The binder covered a largely hydrophobic surface of an Lrp/AsnC family transcriptional regulator, formed by one face of a helix, the neighboring strands and a leucine-rich loop. It was an 81-residue minibinder that met this surface with two helices. All structures and effects were computational: a prediction, not an assay, decided each outcome.

Target sequence: MLDSKDKKIMEILQQDASITIRALADRIELTQTPCRERMITLTQNNYMRGPVMLLNKNKLNLHITTFVMIKMCDHYHERNEKLIAEITRMPEVIEFHRTTGICDYVMQVVASDMQHYADIYAHMVKHAGEHCSITTSLSLLELKSTTHLPLSNIG

Starting binder: GDERRRRRERQELIRELDDFIRRKNKQARRYKAAERRADSSSDSSDSEEDEEELEYLEREFEKFAKEADRLFEKVRRIFAR

Structure prediction before any mutation:
Amino acid sequence: MLDSKDKKIMEILQQDASITIRALADRIELTQTPCRERMITLTQNNYMRGPVMLLNKNKLNLHITTFVMIKMCDHYHERNEKLIAEITRMPEVIEFHRTTGICDYVMQVVASDMQHYADIYAHMVKHAGEHCSITTSLSLLELKSTTHLPLSNIG
Amino acid sequence: GDERRRRRERQELIRELDDFIRRKNKQARRYKAAERRADSSSDSSDSEEDEEELEYLEREFEKFAKEADRLFEKVRRIFAR
Repeated sequence: MLDSKDKKIMEILQQDASITIRALADRIELTQTPCRERMITLTQNNYMRGPVMLLNKNKLNLHITTFVMIKMCDHYHERNEKLIAEITRMPEVIEFHRTTGICDYVMQVVASDMQHYADIYAHMVKHAGEHCSITTSLSLLELKSTTHLPLSNIG
Repeated sequence: GDERRRRRERQELIRELDDFIRRKNKQARRYKAAERRADSSSDSSDSEEDEEELEYLEREFEKFAKEADRLFEKVRRIFAR
């Protein structure tokens, strides 16, 4: 069961995983050994994994973010499986969901320029077939983007 | 023939979209800079100027939204054929 120190460890690490064990222990008012033991337990129980570095899209010239929705007009199971597999393999697709509502799939696509996006779009059309509806919403302004999870309500 | 014409149409749309992206990104950088200044300002007159710039930029993004809708409708027509 998670306690307040476990939550604080995770809160700190999701913001800065490069913190030293000494500094982390000091911040949560433990010595290093019990702090390390808690981190091991959290990792072993799959509450966290890593570390990984977060990259800056703008510095890397990934200037285009789109949200692409697909509404399938035929529900041929074999075609749908092939489409899912093709989209899943695309590194430009960084989120891919089967959803409820007005569409069957929603994805987040990143690209460097519009030719790159157009190639992605054409690839999706090729595998989705003539009778599917593909709608693109361009992200005009990224108002919030975070990997941080809210921990106040977990128990 | 028709393939060459379609290829030319696609290339022109790509150029138009790339220009739109450049213009939009420039204003997005201004927005983020103004947002940072408004958050860190200790002087109320500086805060009011930053808020006015944010309001101007928000109106600019409303214009971008309409332009983007038109451009991406072209994407649907030209690249879905």

Each mutant carried swaps in the binder and was compared with the template, meaning the best design up to that point.

The first mutant combined K24E and A28F in helix 1, where Lys24 lay against target Leu140 and Ala28 grazed target Leu140 and Leu141. Applied to the template, the pair was predicted to disfavor binding strongly. No reliable complex emerged, and either charge reversal or crowding by the new ring could have been responsible.

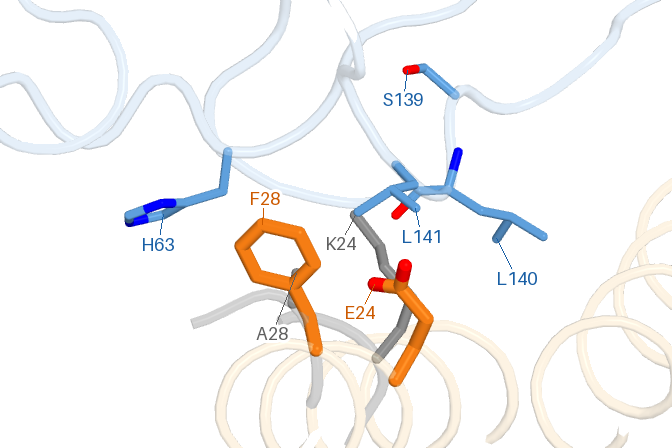
K24E and A28F near target His63, Ser139, Leu140 and Leu141, with old side chains gray, new ones orange and target residues blue. Each close-up shows one of several predicted models, with close polar atoms joined by dashes; the discussion ignores those that don't recur across predictions.

L17Q replaced a helix 1 leucine that rested on target Met114. The variant was predicted to leave the binder far less able to bind. Its placement became uncertain, plausibly because a polar amide was a poor partner for the hydrophobic methionine.

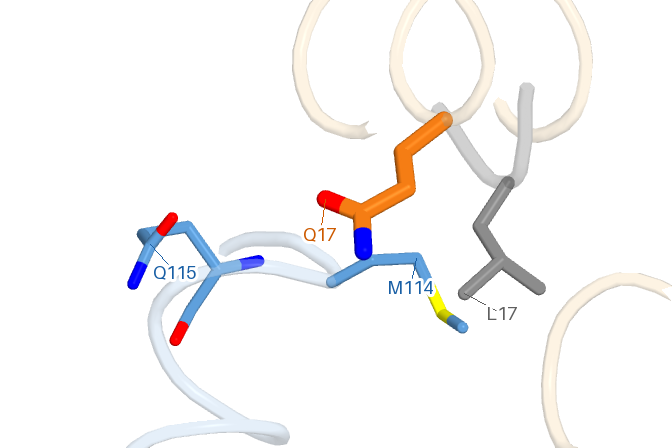
L17Q beside target Met114 and Gln115.

K32S and A65R changed a helix 1 lysine that hydrogen-bonded to the backbone of target Glu142 and a helix 2 alanine that skimmed target Leu140. The mutant was expected to bind about as tightly as the template. Ser32 made no lasting contact, while Arg65 leaned on target Leu140. Either the hydrogen bond mattered little or the new contact offset its loss.

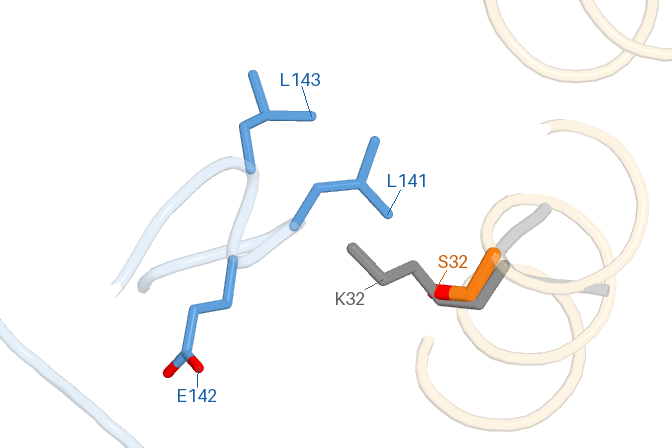
K32S near target Leu141, Glu142 and Leu143.

D18T replaced a helix 1 aspartate that sat against target Met114 and hydrogen-bonded to its backbone. Under this swap, predicted binding was essentially unaffected. Thr18 lost the bond and only brushed the methionine, suggesting that the aspartate had brought little net benefit.

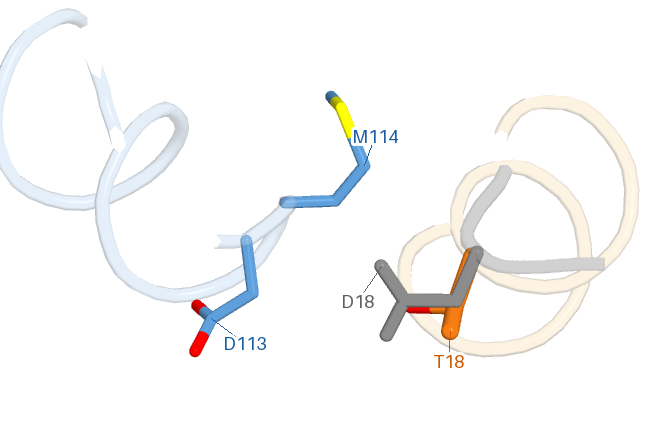
D18T beside target Asp113 and Met114.

L17I and F20T altered helix 1 where Leu17 met target Met114 and Phe20 covered target Leu138 and Leu140. The resulting complex was predicted to be much looser than with the template, and its geometry was unresolved. Threonine probably could not cover both leucines, although isoleucine's different branching may also have fitted poorly.

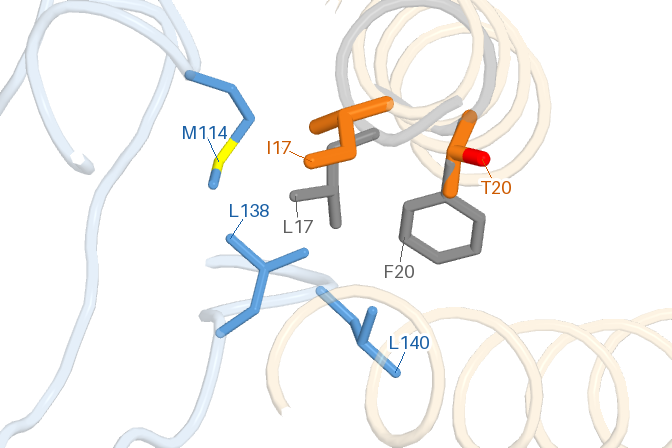
L17I and F20T with target Met114, Leu138 and Leu140.

D18N and K32N replaced the residues that bonded to the backbones of target Met114 and Glu142, respectively. Applied to the template, they were predicted to favor binding, and both were carried forward. Asn18 retained the bond and the packing with target Met114, Asn32 merely grazed target Leu141, and binder Asn25 gained a hydrogen bond to the backbone of target His63. Removing a negative charge near target Asp113 while preserving the bond may have helped, but neither swap was tested alone.

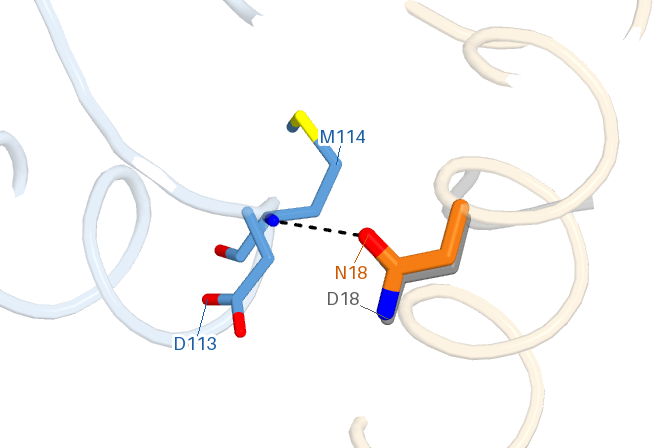
D18N beside target Asp113 and Met114.

I14Q changed a helix 1 isoleucine nestled against target Met114 and Gln115. The variant was computed to leave the binder much less able to bind. No dependable arrangement was found; as at position 17, a polar group probably could not replace hydrocarbon beside the methionine.

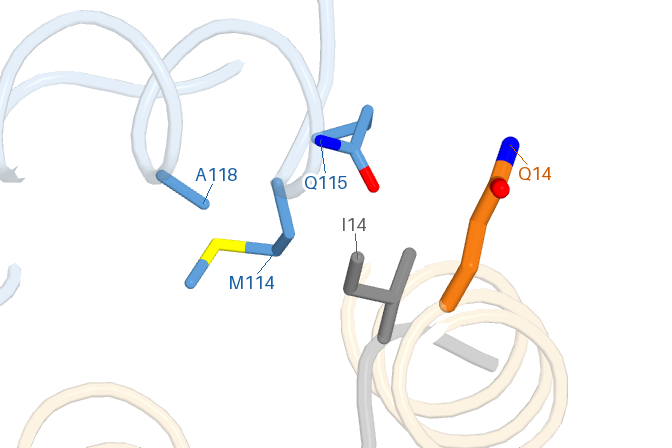
I14Q near target Met114, Gln115 and Ala118.

Q11I and I21A came together in helix 1, where Gln11 lightly met target Gln115 and Ile21 sat among target Ile64, Met114 and Leu138. The mutant was expected to bind more weakly than the template. Ile11 found no stable partner, and Ala21 reached only target Met114. Binder Ile14 lost its packing with that methionine, while binder Phe64 settled onto target Leu140. A gap left by the small alanine was a likely cause, though Q11I could have contributed.

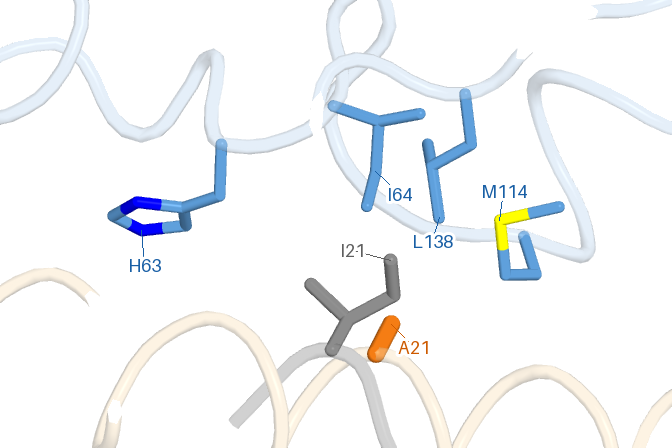
I21A among target His63, Ile64, Met114 and Leu138.

F20Y added a hydroxyl to the ring covering target Leu138 and Leu140. Under this swap, predicted binding was far worse. The binder could not be placed reliably, perhaps because the hydroxyl would have been buried among leucine side chains, which cannot form hydrogen bonds.

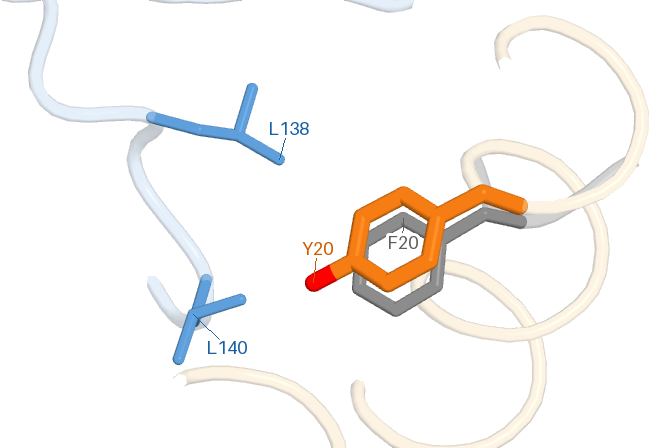
F20Y with target Leu138 and Leu140.

F72M and F79Y altered helix 2, where Phe72 contacted target Met114, Thr136 and Leu138, and Phe79 lay on target Ala118 and Tyr121. The modelled complex was looser than with the template. Met72 kept only target Thr136, whereas Tyr79 kept both partners. Binder Asn18 also lost its packing with target Met114, and binder Asn25 its bond to target His63. These changes pointed toward the missing ring at position 72, without excluding an effect of the tyrosine.

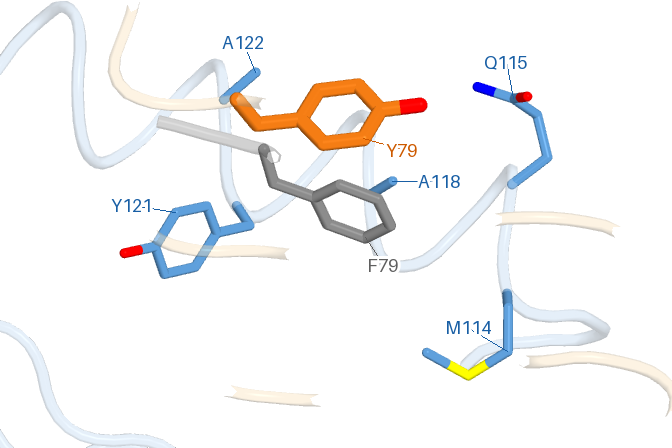
F79Y near target Ala118, Tyr121 and Ala122.

N18K replaced the asparagine that touched target Met114 and bonded to its backbone. Applied to the template, it was predicted to disfavor binding greatly. No trustworthy structure resulted. Because threonine had been tolerated without the bond, lysine's length or positive charge seemed a likelier cause than loss of the bond alone.

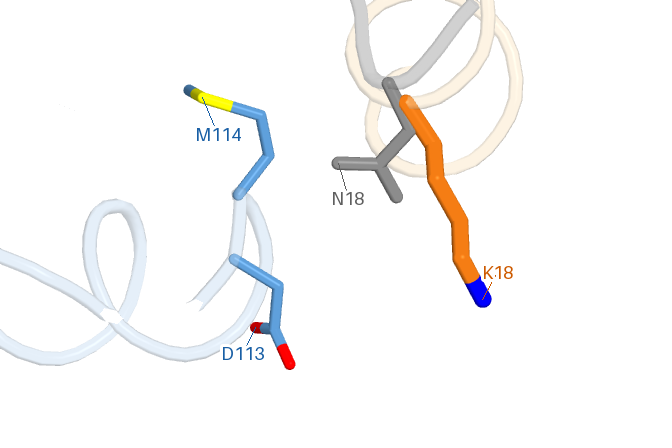
N18K beside target Asp113 and Met114.

K24V removed a lysine that lay along target Leu140 and by then hydrogen-bonded to the backbones of target Ser139 and Leu140. The variant was predicted to leave the binder far less able to bind, with no well-defined position on the target. Valine lacked both the reach and the amine for those bonds, and a missing amine could also have explained the earlier mutant containing K24E.

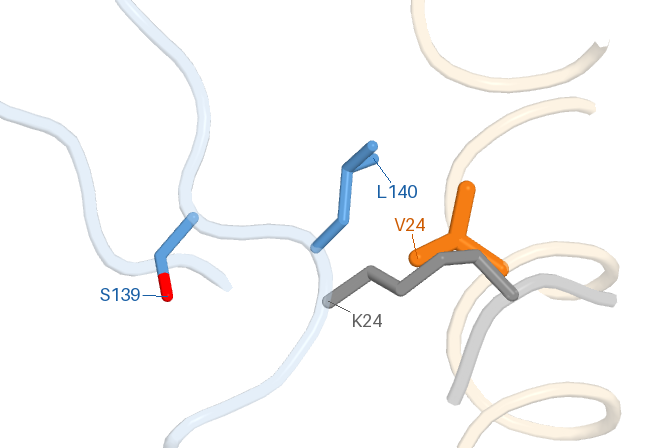
K24V with target Ser139 and Leu140.

F79Q replaced the ring lying on target Ala118 and Tyr121. The mutant was expected to bind much more weakly than the template. Its contacts could not be assigned with confidence, but a flexible amide presumably could not cover this patch as an aromatic ring did.

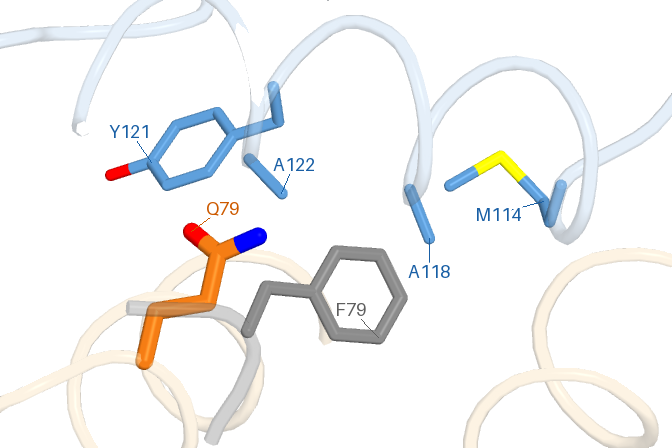
F79Q, superimposed on the template's pose, near target Met114, Ala118, Tyr121 and Ala122.

K74E and R76E reversed two charges in helix 2, where Lys74 had no persistent target contact and Arg76 skimmed target Tyr121. Under these swaps, predicted binding was better, and both entered the template. Glu74 stayed out of contact, while Glu76 lightly touched target Tyr121, Ile134, Thr135 and Thr136. Such faint contacts did not explain the gain.

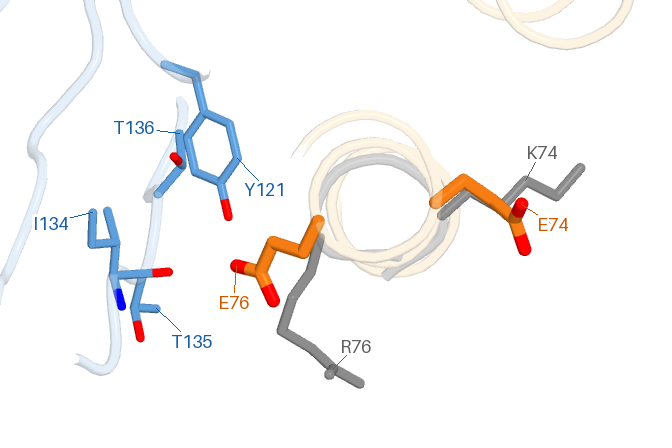
R76E and K74E with target Tyr121, Ile134, Thr135 and Thr136.

I14D and F61W changed the isoleucine against target Met114 and Gln115 and a helix 2 ring against target Leu140 and Leu141. The complex was predicted to be far looser than with the template. Trp61 kept both partners, but Asp14 scarcely reached its own. Binder Lys24 lost its bond to target Ser139 and gained contact with target Leu138, binder Glu76 bonded to target Thr136, and binder Phe79 lost its packing with target Tyr121. Given I14Q, a charge at this hydrophobic site was the likelier cause, although the tryptophan was not tested separately.

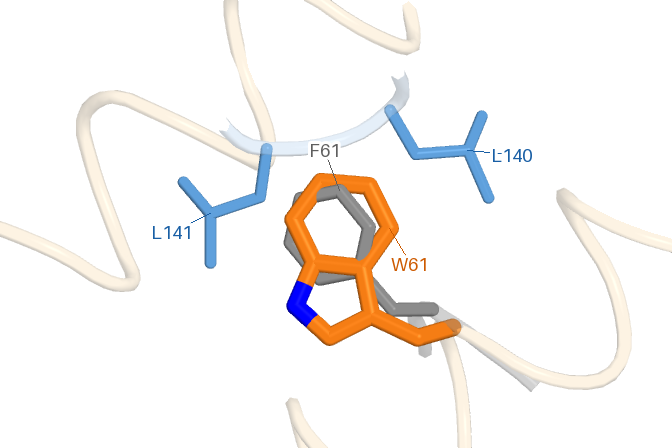
F61W with target Leu140 and Leu141.

V75F enlarged a helix 2 valine that only just reached target Tyr121. Applied to the template, it was predicted to favor binding and was carried forward. Phe75 lay against target Met114, Tyr117, Ala118 and Tyr121. Binder Glu76 gained a bond to the backbone of target Thr136, while binder Phe72 gave up contact with target Tyr117. The ring apparently filled hydrophobic space along the target helix that valine had left open.

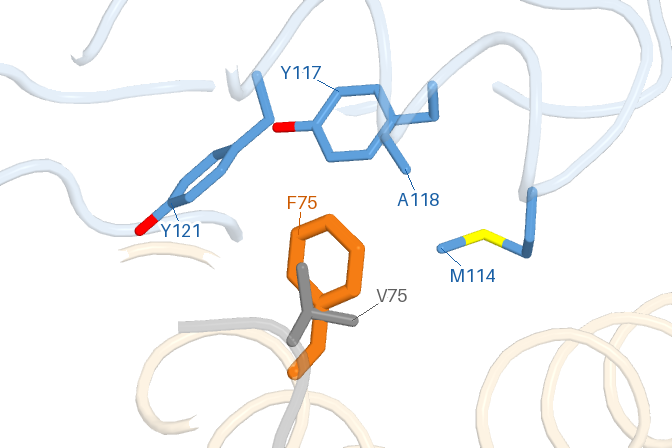
V75F among target Met114, Tyr117, Ala118 and Tyr121.

F64Y added a hydroxyl to a helix 2 ring in slight contact with target Leu140. The variant was computed to leave the binder about as able to bind, and was not kept. Binder Tyr64 remained peripheral, which probably left room for its hydroxyl, although binder Lys24 lost its bond to the backbone of target Leu140.

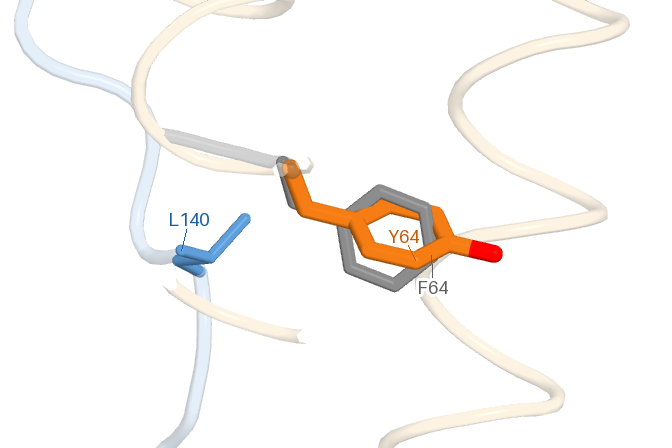
F64Y beside target Leu140.

I14V shortened the side chain resting on target Met114 and Gln115. The mutant was expected to bind about as tightly as the template, which retained isoleucine. Val14 kept both contacts, suggesting that hydrophobic character mattered more here than exact length.

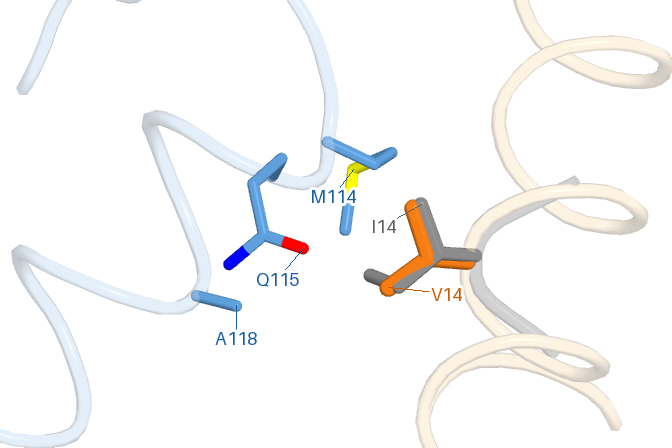
I14V near target Met114, Gln115 and Ala118.

A28H and F75R replaced the alanine bordering target Leu140 and Leu141 and the ring set among target Met114, Tyr117, Ala118 and Tyr121. Under these swaps, predicted binding was much worse, and no credible complex formed. Arginine would probably have buried a charge in a hydrophobic site, though histidine might also have crowded the target loop.

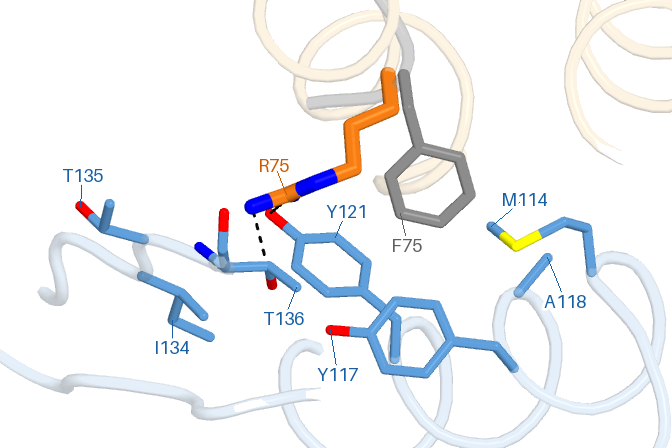
F75R near target Met114, Tyr117, Ala118, Tyr121 and Thr136.

The best design carried D18N, K32N, K74E, V75F and R76E. It was predicted to bind far better than the starting binder, with a confidently modelled interface.

Final binder: GDERRRRRERQELIRELNDFIRRKNKQARRYNAAERRADSSSDSSDSEEDEEELEYLEREFEKFAKEADRLFEEFERIFAR

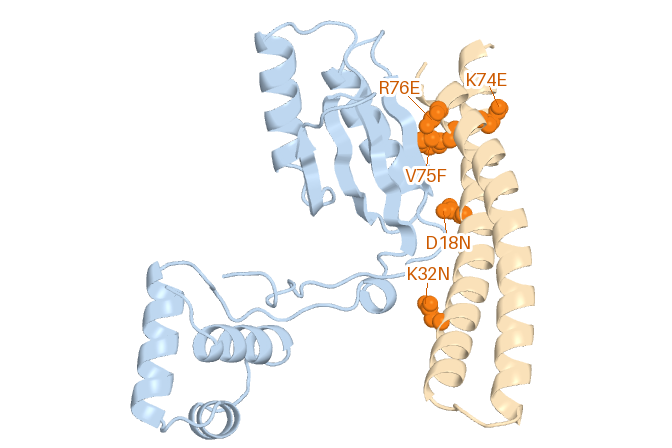
The final complex, with the target pale blue, the binder pale orange and side chains that differ from the start as orange spheres.

Overall, the predictions favored hydrophobic cover running from the target helix to the leucine-rich loop. Around target Met114, Ile64 and Leu138, this meant aliphatic binder residues: isoleucine or valine at 14, leucine at 17 and probably isoleucine at 21. Phenylalanine was favored at binder position 20 over target Leu138 and Leu140, at 75 and 79 against target Ala118 and Tyr121, and probably at 72 between these patches. Binder Tyr31 and Phe61 completed the cover at target Leu141.

The favored polar contacts were to the target backbone, made by binder Asn18, Lys24, Asn25 and Glu76, with single swaps supporting lysine at 24 and a compact residue at 18. Binder positions 32, 64 and 65 appeared more permissive. The predictions argued against polar side chains at 14 and 17, glutamine at 79, lysine at 18, valine at 24 and even an added hydroxyl at 20. On the weaker evidence of paired swaps, they also argued against bulk at 28 and charge at 75.